Researcher: What is the starting design, and how does it sit on its target?

The target, an HdeA/HdeB family protein from Bosea: MRRLAAALVSLAACSSLLHAQTAAPLDQQQFATACYAWRDHVLNAVRLNSGTGVLSADDASAMNGLTEILGKRCGGDDPQRMLHLFAVVLEALSDQGYQQ

The starting binder, a 116-residue nanobody: QVQLVESGGGLVQPGGRLRLSCAASGFGPNPPAVQWYRQSPGTERELVAAILIRPDRPDYGDSVKGRFTISRDNAKTTVYLEMNSLKPEDTATYYCSAFDTDGEYWGRGTQVTVSS

The predicted pose of the binder on its target:
Amino acid sequence: MRRLAAALVSLAACSSLLHAQTAAPLDQQQFATACYAWRDHVLNAVRLNSGTGVLSADDASAMNGLTEILGKRCGGDDPQRMLHLFAVVLEALSDQGYQQ
Amino acid sequence: QVQLVESGGGLVQPGGRLRLSCAASGFGPNPPAVQWYRQSPGTERELVAAILIRPDRPDYGDSVKGRFTISRDNAKTTVYLEMNSLKPEDTATYYCSAFDTDGEYWGRGTQVTVSS
Repeated sequence: MRRLAAALVSLAACSSLLHAQTAAPLDQQQFATACYAWRDHVLNAVRLNSGTGVLSADDASAMNGLTEILGKRCGGDDPQRMLHLFAVVLEALSDQGYQQ
Repeated sequence: QVQLVESGGGLVQPGGRLRLSCAASGFGPNPPAVQWYRQSPGTERELVAAILIRPDRPDYGDSVKGRFTISRDNAKTTVYLEMNSLKPEDTATYYCSAFDTDGEYWGRGTQVTVSS
């Protein structure tokens, strides 16, 4: 009871903090998770296509840099926008001859 | 200090055209991507167009495909949005946005009004 009362206060504070920290809608957290997964997907796609006749070392470096900049913002207030920009990067790879 | 400055907005009749400019300054290297957004009162901000530095590739929202063109100058410090076949629905404040390693930056916006 007293350990449960302390745990309930900690769980209530933790639930309030988790609810406050996850006060972002559930869909926003799902988008943030997807955003990080897309960042990793794009980084891997750039790595797999580095040094090809289509993707030069300079282009790969620039795309990696952009992807890292956008990825830092996956945990921000608009992960959906980051996802859209990752899609733009991936389509650019596809247009250069990388098959989706 | 980082700045994005939009210009070229104005009043135009339906079917008309305008060219918006976004001048970027204070970025160390050129920003890796520049985007145009628009917002009408009472609506959410909508992505209009984006352009990457490398590869040099434009992208567009569905509502403007075929009518708008995004481009960069040779120095890559100014990004343009050519708007053709303008409709009353294109009336909005247009903002450019860019990122660097430290954050996201927005211009103050330029008003485009399409009306008879």

Modeller: The structures and the effect of every mutation are inferred from computer predictions, not measured. Numbering runs sequentially along each chain.

The nanobody lies on a mostly helical surface. In its CDR1, Pro32 and Ala33 rest on target Leu66. In CDR2, Leu52 covers target Val88 and Val89, while Arg54 forms a salt bridge with target Asp59, and Arg57 with target Glu91 and Asp95. In CDR3, Phe99 sits among target Ile69, Leu70, Met82 and Leu85, and Glu104 pairs with target Arg73 and Arg81.

Researcher: What does P32L do in the opening round?

Modeller: With P32L, the modelled interface improves greatly, and this becomes the best design so far. The CDR1 leucine touches target Leu66 just as proline did, and binder Phe99 now reaches Leu66 too. Leucine may fit this hydrophobic patch more fully or relax the loop, though the contacts change little for so large a gain.

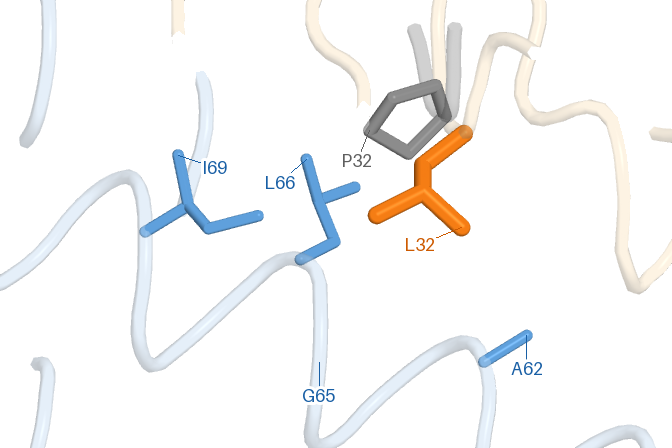
P32L near target Ala62, Gly65, Leu66 and Ile69, with the old side chain gray, the new one orange and target residues blue. Throughout, dashed lines are the polar contacts of just the one model drawn; the text counts only contacts that most of the models share.

Researcher: With Leu32 in place, what about R54A in CDR2?

Modeller: R54A ranks far lower. Arginine lies against target Asp58 and Ala62 and pairs with target Asp59, whereas alanine only touches that Asp59. Either the lost charge or the lost reach could be responsible.

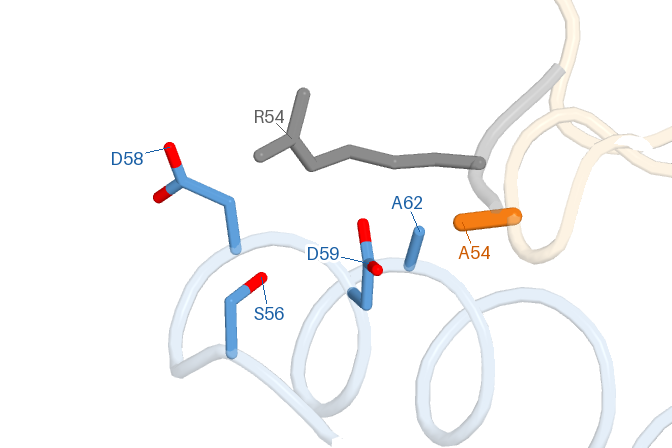
R54A beside target Asp58, Asp59 and Ala62.

Researcher: And a larger residue there, R54Y?

Modeller: The calculation strongly disfavors R54Y. Tyrosine has no reliably predicted placement, so I can't describe its contacts. A broad, stiff ring may fit poorly where arginine can bend.

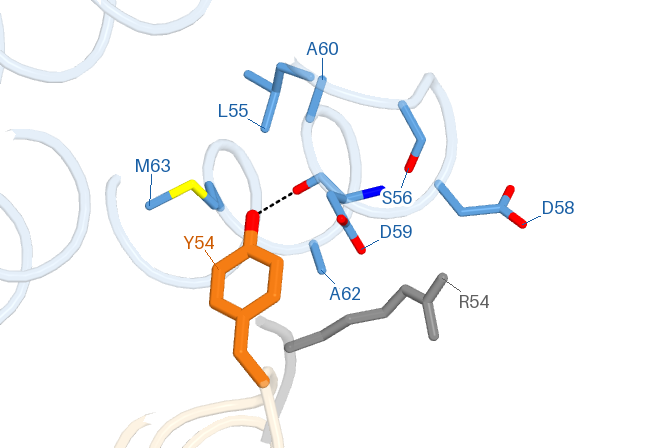
R54Y with target Asp58, Asp59, Ala62 and Met63.

Researcher: How does L32M fare?

Modeller: L32M is predicted to impair binding severely, so Leu32 stays. Methionine contacts target Ile69 instead of Leu66. Both side chains are hydrophobic, which suggests that leucine's branched shape matters here.

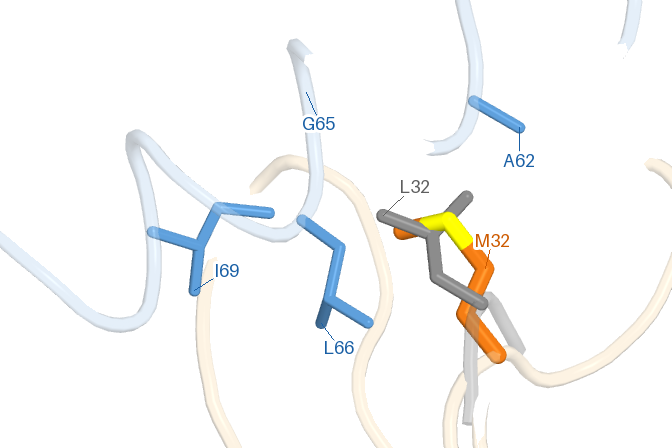
L32M near target Leu66 and Ile69.

Researcher: What happens with R57Y, also in CDR2?

Modeller: R57Y ranks higher and joins Leu32 in the best design so far. The salt bridges to target Glu91 and Asp95 go, but tyrosine packs against both residues, keeps Ala92, adds Val88 and hydrogen-bonds to Asp95. A ring with a polar tip seems well suited to this partly hydrophobic, partly acidic surface.

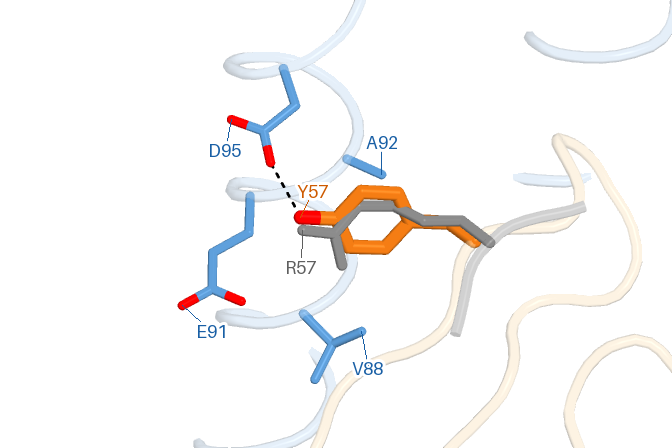
R57Y against target Val88, Glu91, Ala92 and Asp95.

Researcher: How does R54A behave alongside Tyr57?

Modeller: R54A again ranks far worse. In this design, arginine pairs with both Asp58 and Asp59 of the target and touches Ala62. Alanine is left with Asp59 alone.

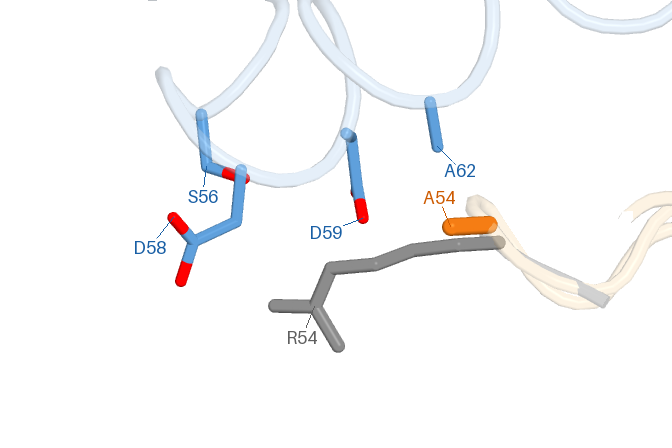
R54A next to target Asp58, Asp59 and Ala62.

Researcher: What about T101S in CDR3?

Modeller: T101S leaves the ranking essentially unchanged, and threonine stays. Either residue only grazes target Ile69, so threonine's extra methyl group probably contributes little.

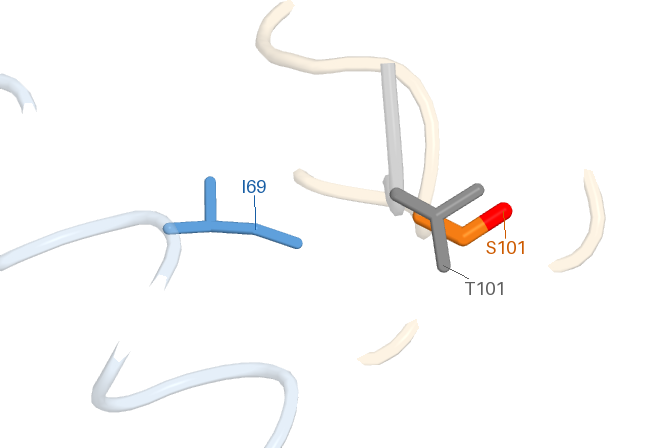
T101S near target Ile69.

Researcher: And F99L in the same loop?

Modeller: The modelled interface deteriorates with F99L. Phenylalanine spans target Leu66, Ile69, Leu70, Met82 and Leu85, while leucine keeps only Leu66. Binder Leu32 picks up target Gly65, but that apparently cannot make up for the ring's broad hydrophobic coverage.

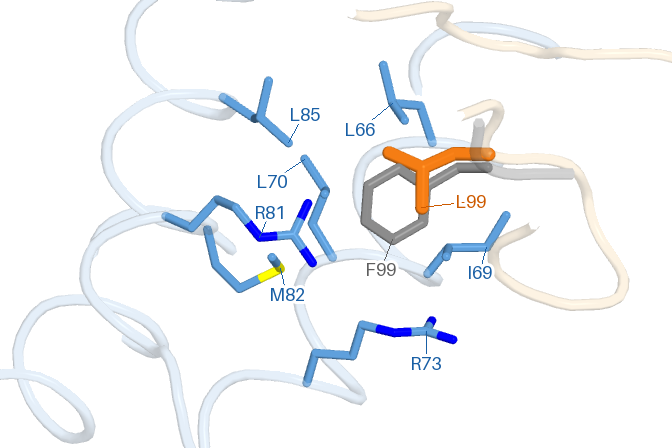
F99L among target Leu66, Ile69, Leu70, Met82 and Leu85.

Researcher: What does its neighbour do in the D100T round?

Modeller: D100T ranks about level and is not kept. Aspartate and threonine both make only marginal contact with target Ile69, so the charge seems unimportant. A hydrogen bond appears between binder Asp59 and target His84, without evident benefit.

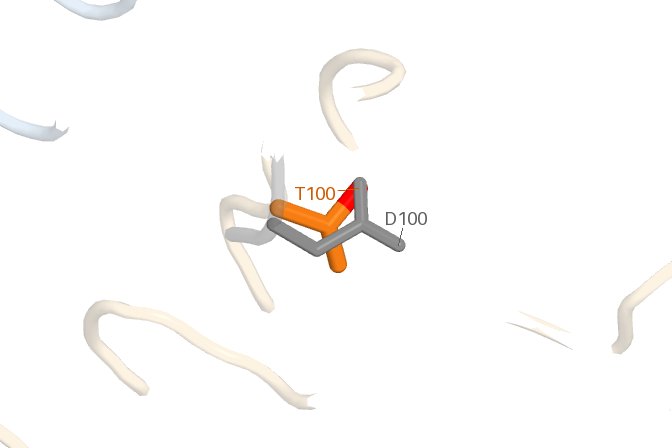
D100T, with no target residue close enough to be drawn.

Researcher: Back in CDR2, what comes of Y57M?

Modeller: Y57M is heavily disfavored by the calculation. Methionine still touches target Glu91 and Ala92, but loses Val88 and Asp95, hydrogen bond included. The ring and its hydroxyl go together, so either could account for the drop.

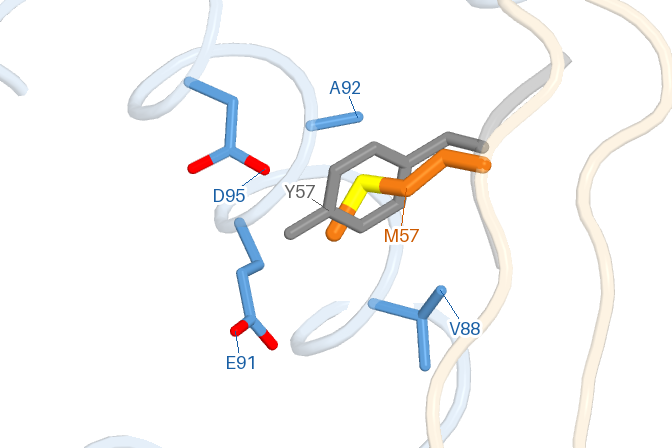
Y57M with target Val88, Glu91, Ala92 and Asp95.

Researcher: And D56G, just before it?

Modeller: D56G makes no appreciable difference to the prediction, so aspartate remains. Neither residue holds a consistent contact with the target. Elsewhere, binder Leu32 gains target Ala62 and Gly65, while binder Arg45 loses its salt bridge to target Asp78, among other shifts with little net effect.

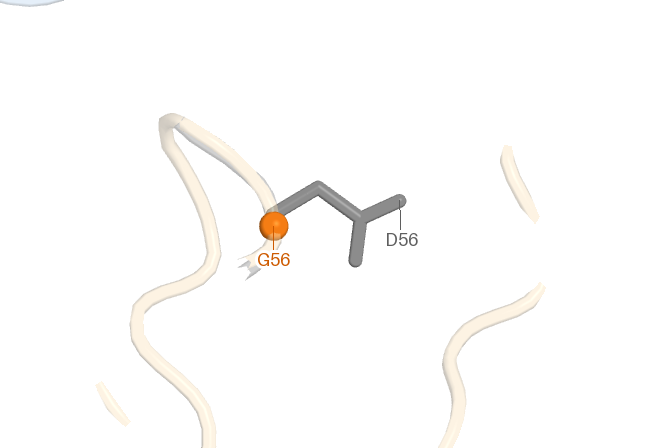
D56G, with no target residue near enough to show.

Researcher: How does L52P turn out?

Modeller: L52P ranks much lower. Leucine covers target Val88 and Val89, and the proline variant yields no dependable pose. Proline may both remove that hydrophobic cover and distort the backbone at the base of CDR2.

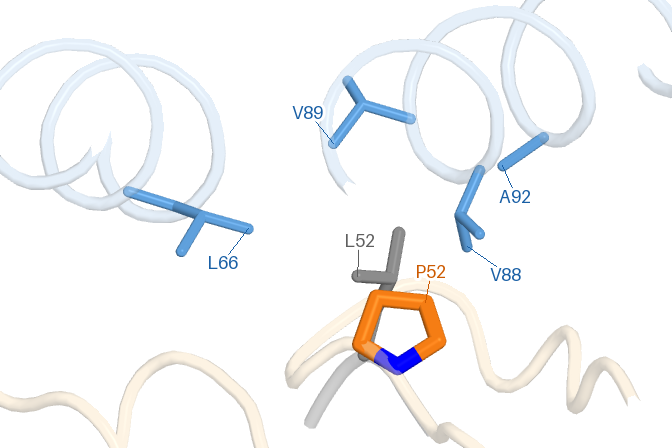
L52P near target Leu66, Val88, Val89 and Ala92.

Researcher: What does R54L do?

Modeller: The modelled interface holds about steady with R54L, and Arg54 is retained. Leucine forms no salt bridges but still lies against target Asp58 and Ala62, both of which alanine misses. Binder Leu32 and Pro55 also gain contacts, which may compensate. I infer that reach and fit matter more here than positive charge.

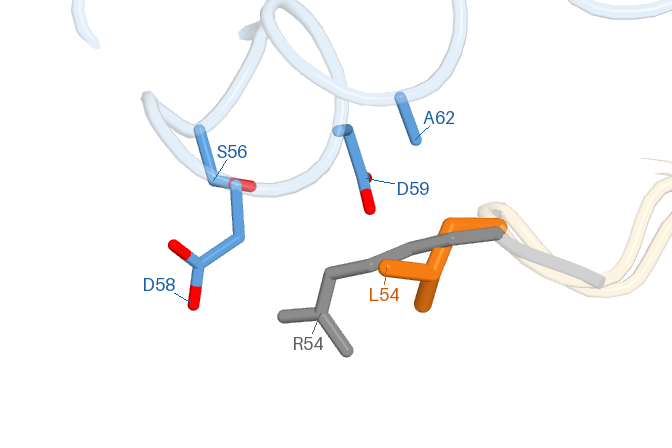
R54L beside target Asp58, Asp59 and Ala62.

Researcher: And leucine in place of the tyrosine, Y57L?

Modeller: Y57L is predicted to impair binding sharply. Leucine touches target Ala92 and Gln96, giving up Val88, Glu91 and Asp95. Binder Leu52 also loses Val88, and binder Asp59 comes close to the like-charged target Asp95. As with methionine, hydrophobicity alone appears insufficient.

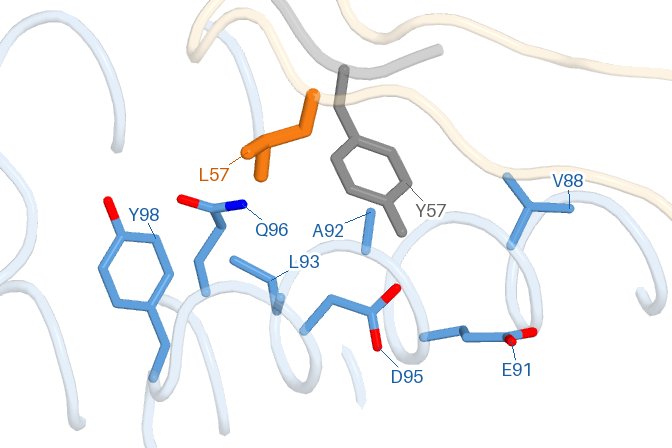
Y57L with target Val88, Glu91, Ala92, Asp95 and Gln96.

Researcher: What about P55L?

Modeller: P55L is neither favored nor disfavored, and proline stays. Both residues rest on target Asp59 and Met63, so the larger side chain seems to find nothing extra at this CDR2 position.

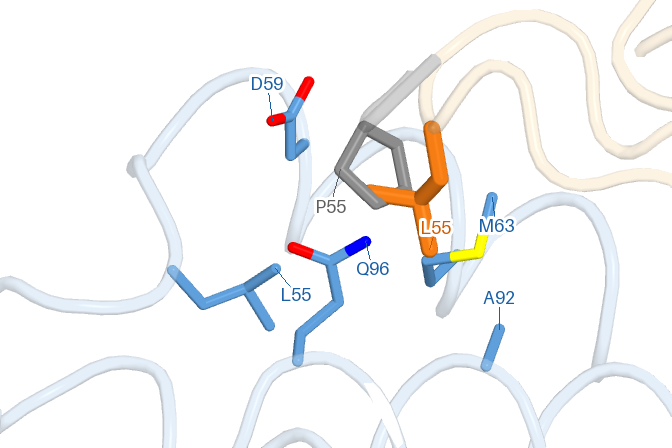
P55L near target Asp59 and Met63.

Researcher: And R54P?

Modeller: With R54P, the modelled interface deteriorates badly. No trustworthy pose emerges to compare with arginine's hold on target Asp58, Asp59 and Ala62. Proline is short and restricts the backbone, and either could hurt.

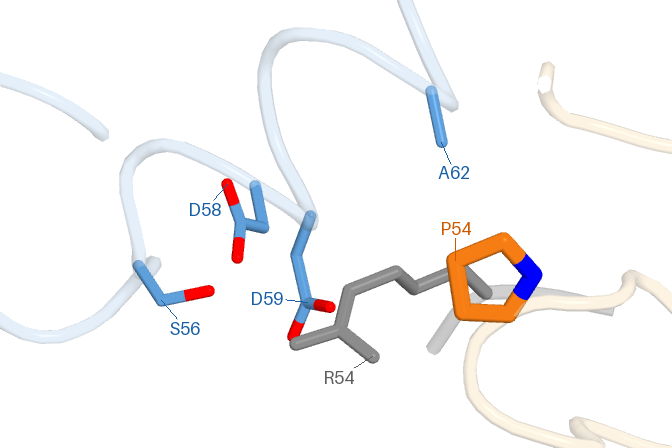
R54P laid onto the earlier design's pose, near target Asp58, Asp59 and Ala62.

Researcher: Which design comes out best overall?

Modeller: The one carrying P32L and R57Y. It ranks far above the start, though its predicted interface is only moderately confident.

Its sequence is: QVQLVESGGGLVQPGGRLRLSCAASGFGPNPLAVQWYRQSPGTERELVAAILIRPDYPDYGDSVKGRFTISRDNAKTTVYLEMNSLKPEDTATYYCSAFDTDGEYWGRGTQVTVSS

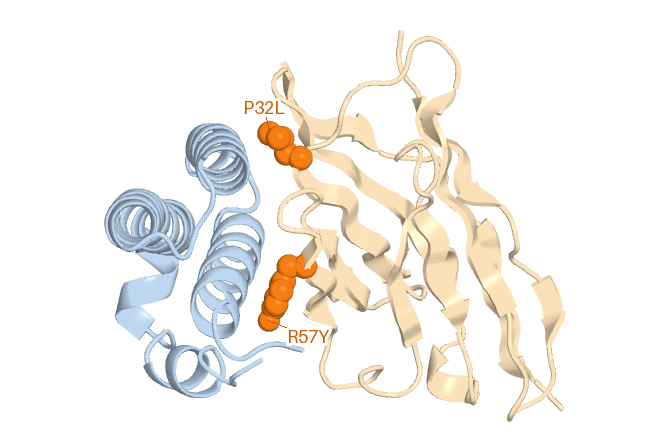
The whole final complex, with the target pale blue, the binder pale orange and the side chains changed by P32L and R57Y as orange spheres.

Researcher: What does this target want from a binder?

Modeller: The predictions favor well-fitted hydrophobic contacts on its helices: binder Leu32 on target Leu66, Phe99 across the patch from Leu66 to Leu85, and Leu52 over Val88 and Val89. At binder position 57 they favor tyrosine, which combines broad packing with a hydrogen bond to target Asp95. Position 54 appears to need a nonaromatic side chain that reaches target Asp58 and Ala62, as arginine and leucine do. Binder Tyr37 and Glu104 keep their polar contacts with target Arg81, but their importance is untested.

Binder positions 55, 56, 100 and 101 each tolerate the one substitution tried. The predictions argue against methionine at 32, proline at 52, alanine, tyrosine or proline at 54, methionine or leucine at 57, and leucine at 99.